Q: A phenylalanine lies on a largely helical face of the N-acetyltransferase domain of human histone acetyltransferase KAT2A. What does that face want from a 64-residue minibinder?

The target sequence: VIGNSLTPKANRRVLLWLVGLQNVFSHQLPRMPKEYIARLVFDPKHKTLALIKDGRVIGGICFRMFPTQGFTEIVFCAVTSNEQVKGYGTHLMNHLKEYHIKHNILYFLTYADEYAIGYFKKQGFSKDIKVPKSRYLGYIKDYEGATLMECELN

The starting binder: LNLDRGEQRLTIRERRIGPNRYIQTVTLRDLETGEELRVEEEVEYDDEDLEDEEEWSVTLRNER

A: Every structure and binding outcome here comes from prediction, with nothing measured. Each round makes substitutions in the parent, meaning the best binder so far.

Q: Binder Asp4 rests on target Pro8, and binder Gln24 hydrogen-bonds to target Asn23. Does binding rise after D4N and Q24N?

A: No, predicted binding falls, so the parent stays. The variant has no reliable placement, leaving the cause unclear.

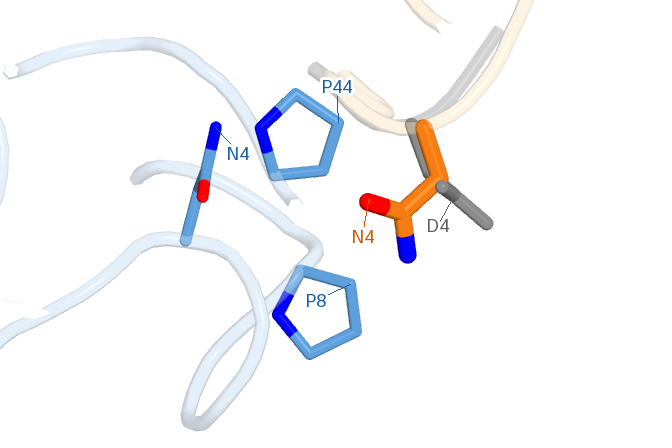
D4N near target Asn4, Pro8 and Pro44, with the old side chain gray, the new one orange and target residues blue. Here and below, any dashes link polar atoms that lie close in one sampled model; the text goes by what most predictions agree on, which may be fewer bonds.

Q: Binder Val26 touches target Leu15 and Val19, while binder Asn62 and Glu63 meet target Pro44 and Lys45, respectively. True or false: D4N, V26G, N62Y and E63P would cost some binding.

A: False; predicted binding is retained, and the parent stays. Binder Asn4 and Tyr62 both hydrogen-bond to target Asn4, perhaps offsetting the contact that Gly26 and Pro63 give up.

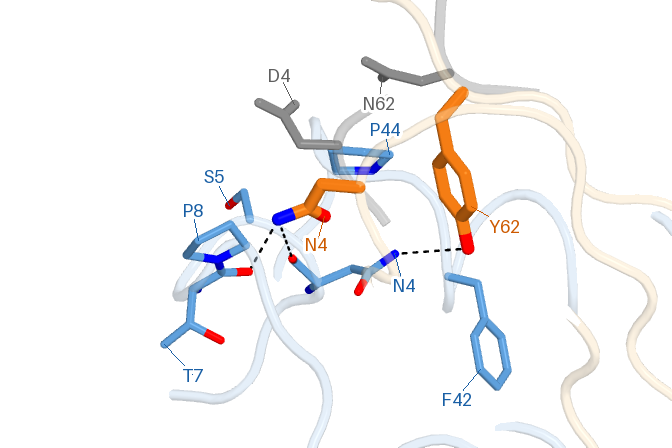
D4N and N62Y near target Asn4, Pro8, Phe42 and Pro44.

Q: Binder Glu54 forms a salt bridge with target Lys34. Does a variant with D4N and E54D bind more tightly than the parent?

A: No, about as tightly in the prediction, so neither is kept. Binder Asn4 touches target Pro8 and Pro44, and the shorter aspartate preserves the charge and the bridge.

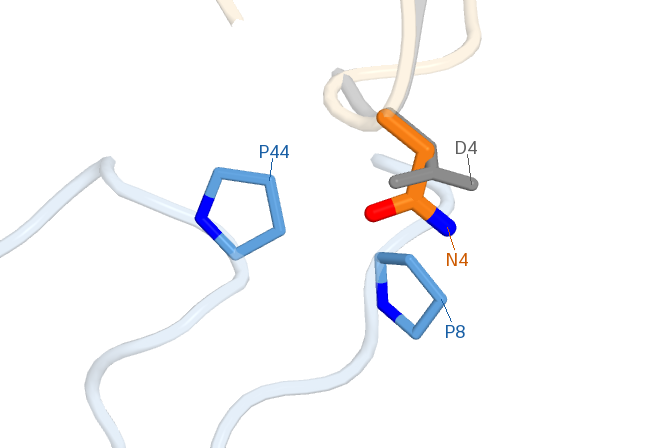
D4N beside target Pro8 and Pro44.

Q: Binder Gln8 and Tyr22 make no lasting target contact, while Asn62 lies against target Pro44. Imagine Q8Y, Y22W and N62F. How would affinity compare?

A: Predicted affinity is slightly lower, and the parent stays. With the pose uncertain, no single aromatic can be blamed.

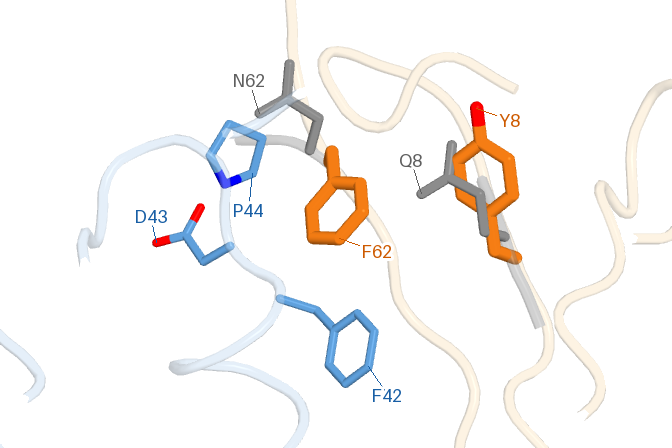
N62F and Q8Y, with target Phe42, Asp43 and Pro44.

Q: Binder Glu51 has no stable partner on the target, unlike Gln24, Val26 and Asn62. Does binding rise after Q24N, V26G, E51P and N62Y?

A: Yes, predicted binding rises, and all four carry forward. Binder Tyr62 lies against target Phe42 and Pro44 and hydrogen-bonds to the Phe42 backbone, plausibly using both ring and hydroxyl. Binder Asn24 touches target Asn23, binder Ile12 and Val39 reach target Val19, and binder Glu14 bonds to target His27. V26G and N62Y brought no gain in earlier company, so the combination seems to matter.

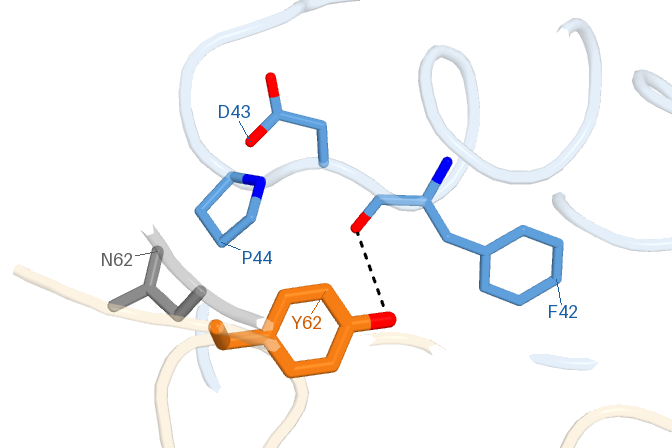
N62Y beside target Phe42, Asp43 and Pro44.

Q: Binder Thr25 is outside the interface, and binder Arg38 bonds through its backbone to target Arg12. True or false: T25I and R38E would cost some binding.

A: False; modelled binding holds, and the parent stays. Binder Glu38 keeps that hydrogen bond, probably tolerating the charge reversal because the backbone makes it.

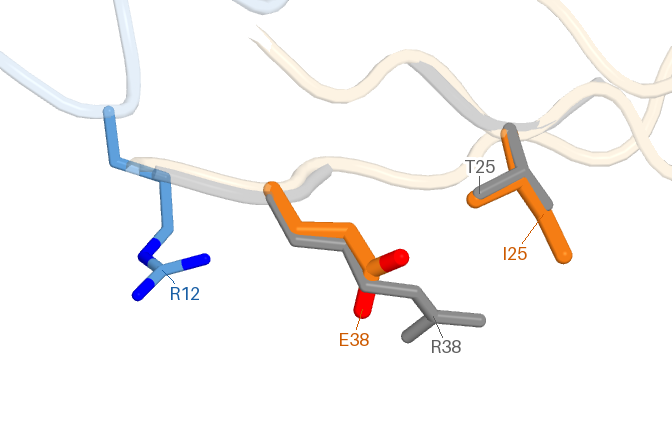
R38E and T25I, with target Arg12.

Q: Binder Asp4 now touches target Pro44, and binder Glu63 grazes target Lys45. Does combining D4N, T25I and E63P give tighter binding than the parent?

A: Yes, it is predicted to be tighter, and this becomes the parent. Binder Asn4 touches target Asn4 and hydrogen-bonds to its backbone, while binder Leu3 gains target Val14. Binder Ile25 and Pro63 make no lasting contact. A better-seated N-terminal loop may explain the gain, though no substitution is isolated.

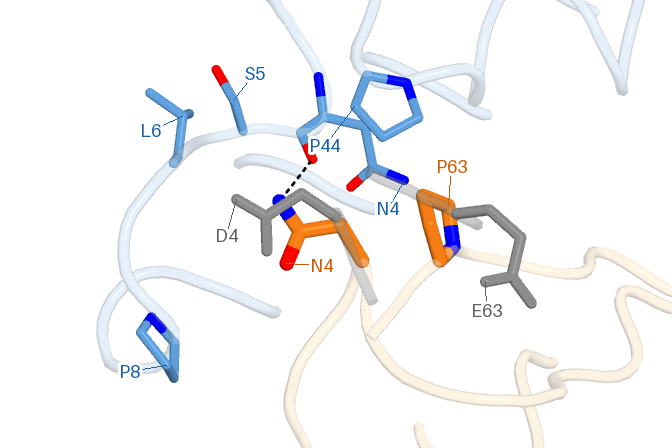
D4N and E63P, with target Asn4, Pro8 and Pro44.

Q: Binder Glu14 hydrogen-bonds to target Asn23 and His27, binder Glu54 now only brushes target Lys34, and binder Glu32 is unengaged. How would affinity compare with E14K, E32D, R38E and E54D?

A: Expected affinity is comparable, so none is kept. Binder Lys14 bonds only to target Asn23, while binder Asp54 forms a salt bridge with target Lys34, possibly an even trade.

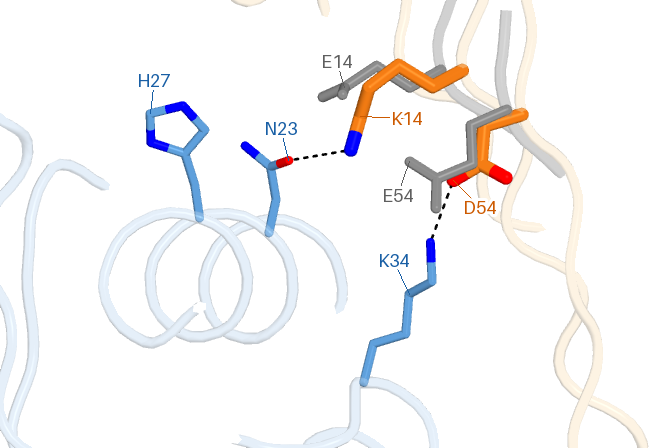
E14K and E54D near target Asn23, His27 and Lys34.

Q: Does binding rise when E14K and E54D come with Q8K, at a position away from the target?

A: No, computed binding stays flat, and the parent remains. Binder Lys14 bonds to target Asn23 and touches His27. Binder Lys8 and Asp54 find no regular partner, suggesting that the bridge is dispensable.

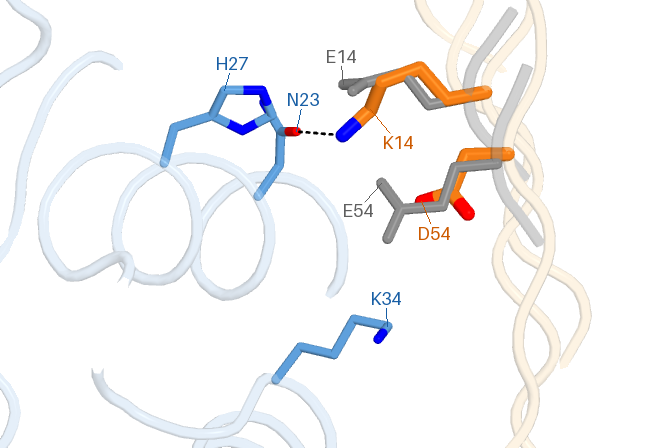
E14K and E54D, with target Asn23, His27 and Lys34.

Q: Binder Glu14 has its hydrogen bonds, and the backbone of binder Glu42 bonds to target Arg56. True or false: E14P and E42Q would cost some binding.

A: True, much of the predicted binding is lost, and both are dropped. No dependable pose emerges. Proline lacks a backbone NH and may disrupt the first strand at a position that tolerates lysine, though E42Q could contribute.

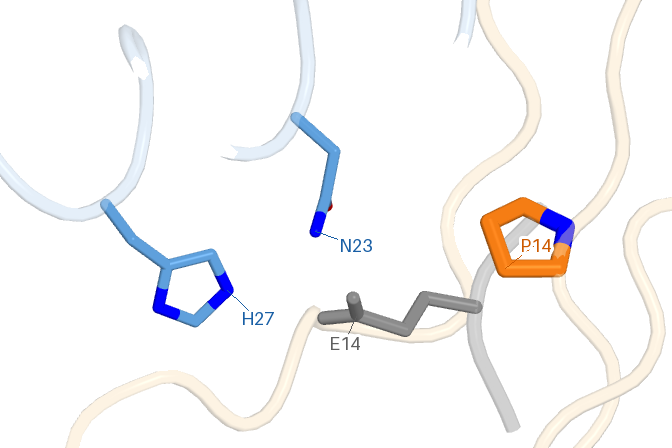
E14P beside target Asn23 and His27.

Q: Binder Pro19 sits in a loop without regular target contact. Does P19R, together with E14K, R38E and E54D, bind more tightly than the parent?

A: No, about as tightly by prediction, so the parent stays. Binder Arg19 finds no partner and Lys14 only grazes target Asn23, perhaps balanced by binder Asp54 pairing with target Lys34.

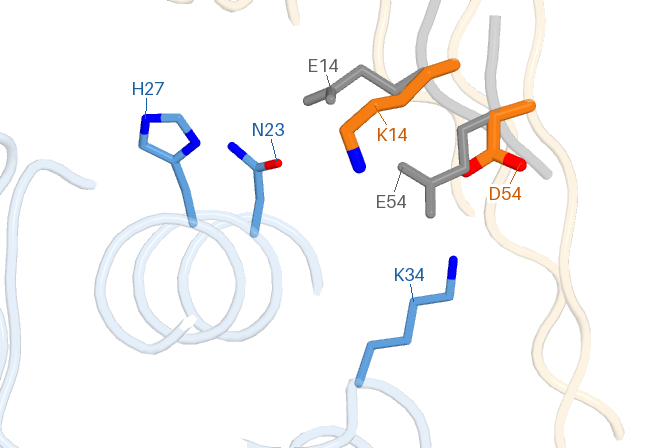
E14K and E54D shown with target Asn23, His27 and Lys34.

Q: Imagine only Q8K and E14K, again replacing the glutamate that bonds to target Asn23 and His27. How would affinity compare?

A: Predicted affinity is roughly unchanged, and neither is kept. Binder Lys14 retains the bond to target Asn23, so this position apparently needs no negative charge.

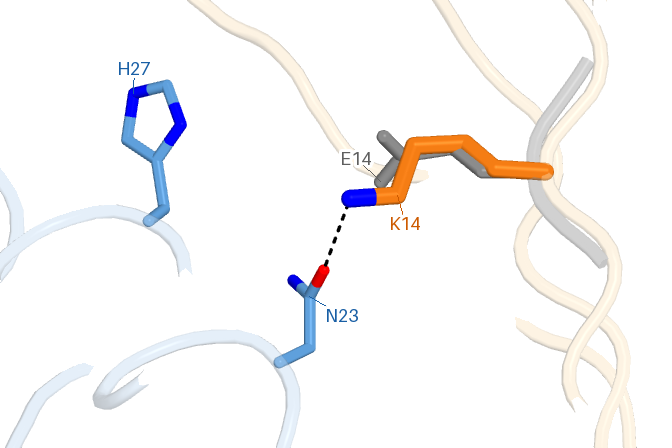
E14K beside target Asn23 and His27.

Q: Binder Leu50 touches target His27, binder Ser57 skims target Glu35, and binder Val58 rests on target Glu35 and Arg39. Does binding rise after L50T, S57N and V58W?

A: No, predicted binding falls sharply, and the parent stays. The variant cannot be placed reliably. Tryptophan may be too bulky for the valine's space, but the three effects are not separated.

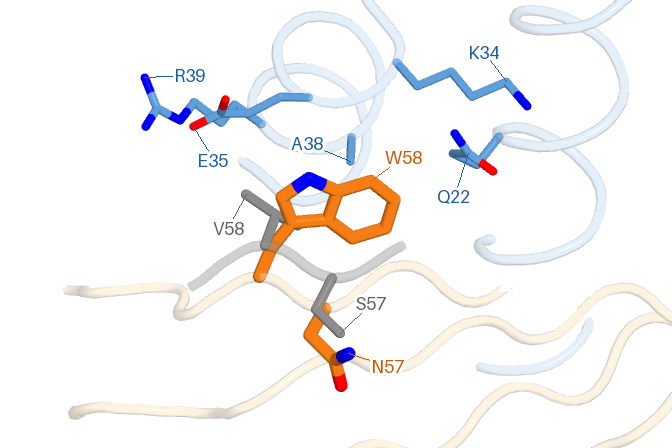
V58W and S57N near target Glu35, Ala38 and Arg39.

Q: Binder Asn4 bonds to the backbone of target Asn4, and binder Leu28 touches target Leu15. Does a variant with N4M and L28I bind more tightly?

A: Yes, far more tightly in the prediction, and both carry forward. Binder Met4 settles against target Leu18, Phe42 and Pro44, while binder Ile28 keeps target Leu15. A flexible, nonpolar side chain covering that hydrophobic patch is the likely reason, although N4M is not tested alone.

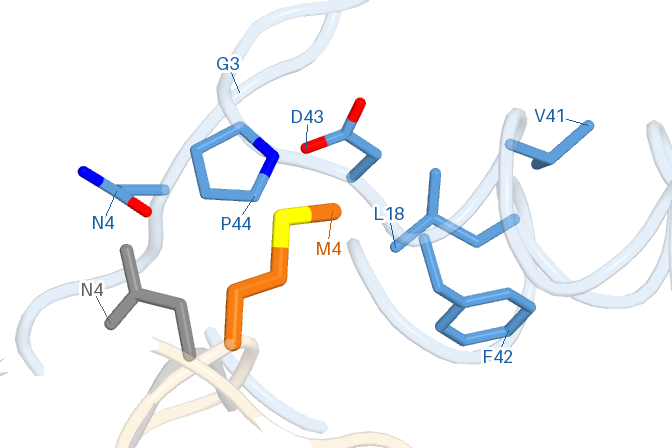
N4M near target Leu18, Val41, Phe42 and Pro44.

Q: Binder Gly26 scarcely reaches target Leu15 and Val19, and binder Tyr45 hydrogen-bonds to target Asn23 and His27. Imagine G26Y and Y45N along with R38M and E54L. How would affinity compare?

A: Expected affinity is far lower, so all are dropped. Without a trustworthy pose, crowding by binder Tyr26 and loss of the Tyr45 bonds are only guesses.

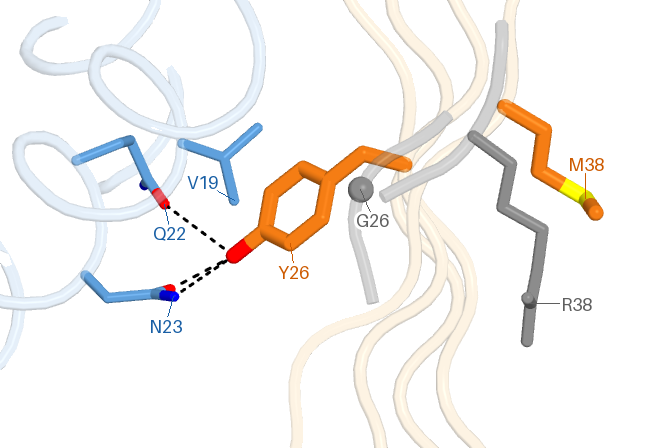
G26Y and R38M, with target Val19, Gln22 and Asn23.

Q: Binder Trp56 lies across target Gln22, Lys34, Glu35 and Ala38. Does binding rise after W56A and Y45T, which replaces the tyrosine beside target His27?

A: No, computed binding drops steeply, and the parent stays. Binder Ala56 reaches only target Lys34, and binder Thr45 loses steady contact. The small side chains probably cannot cover the surface that the rings do.

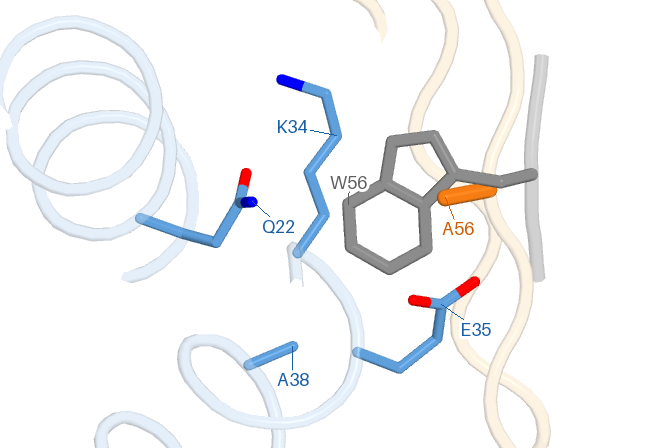
W56A near target Gln22, Lys34, Glu35 and Ala38.

Q: Binder Leu3 touches target Val14 and Leu15, binder Met4 covers its patch, and binder Leu37 meets target Asn11, Arg12 and Leu15. True or false: L3E, M4V and L37I would cost some binding.

A: True, the predicted loss is large, and none is kept. Binder Glu3 and Val4 disengage, Ile37 keeps only target Leu15, and the binder shifts. Added charge and shorter reach probably loosen the loop's hydrophobic grip.

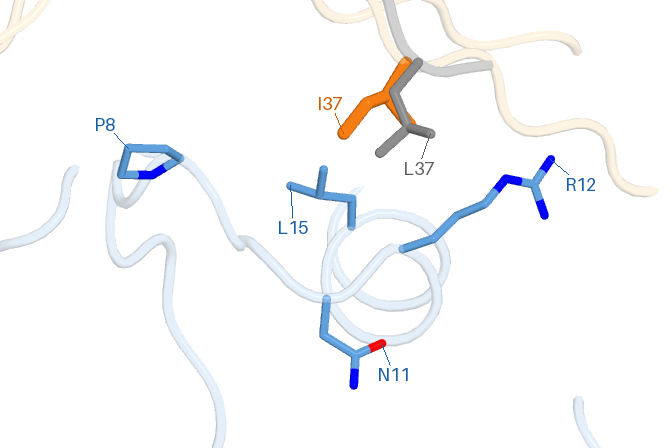
L37I near target Pro8, Asn11, Arg12 and Leu15.

Q: Binder Glu41 forms a salt bridge with target Arg56, and binder Leu60 touches target Arg39 and Phe42. Do E41L and L60Y, with L3V and L37Y at the leucines beside target Leu15, give tighter binding?

A: No, predicted binding is far weaker, and the parent stays. No convincing pose is available to explain it, though a lost bridge and oversized rings are plausible causes.

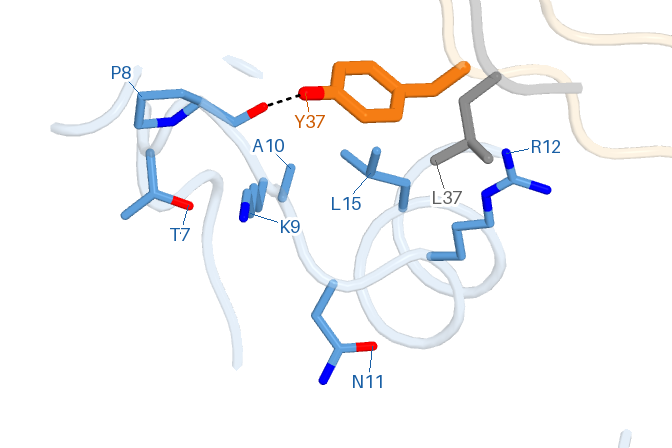
L37Y near target Ala10, Asn11, Arg12 and Leu15.

Q: Which design comes out best overall?

A: The one carrying D4M, Q24N, T25I, V26G, L28I, E51P, N62Y and E63P relative to the start. Its predicted binding is far better, with a confidently modelled interface.

Its sequence: LNLMRGEQRLTIRERRIGPNRYINIGTIRDLETGEELRVEEEVEYDDEDLPDEEEWSVTLRYPR

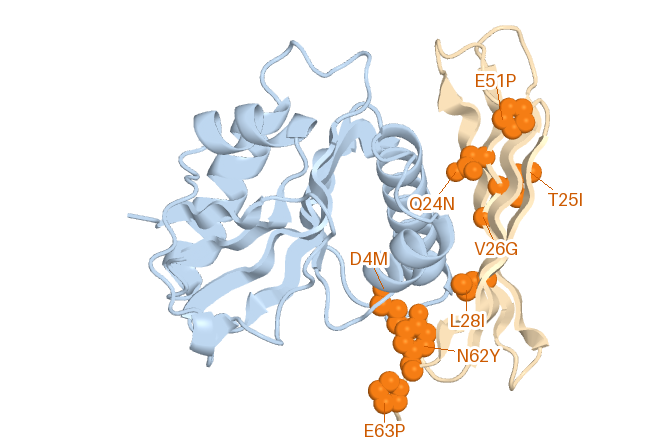
The final complex, with the target pale blue, the binder pale orange and side chains that differ from the start as orange spheres.

Q: What does this target want from a binder, then?

A: The predictions favor nonpolar cover around target Leu18, Phe42 and Pro44, supplied by the binder's long Met4, Leu10, Leu60 and Tyr62, whose ring comes with a hydrogen bond. They also favor aliphatic side chains at binder positions 3, 12, 28, 37 and 39 along the target helix bearing Leu15 and Val19. Large aromatics suit binder positions 45, beside target His27, and 56, across target Gln22, Lys34, Glu35 and Ala38. Binder Glu41 adds an acidic partner for target Arg56, while binder positions 14 and 38 tolerate either charge.

Judging from grouped substitutions, the predictions disfavor proline at binder position 14, charge at 3 with a shorter side chain at 4, small residues at 45 and 56, and bulky rings at 26, 37, 58 or 60.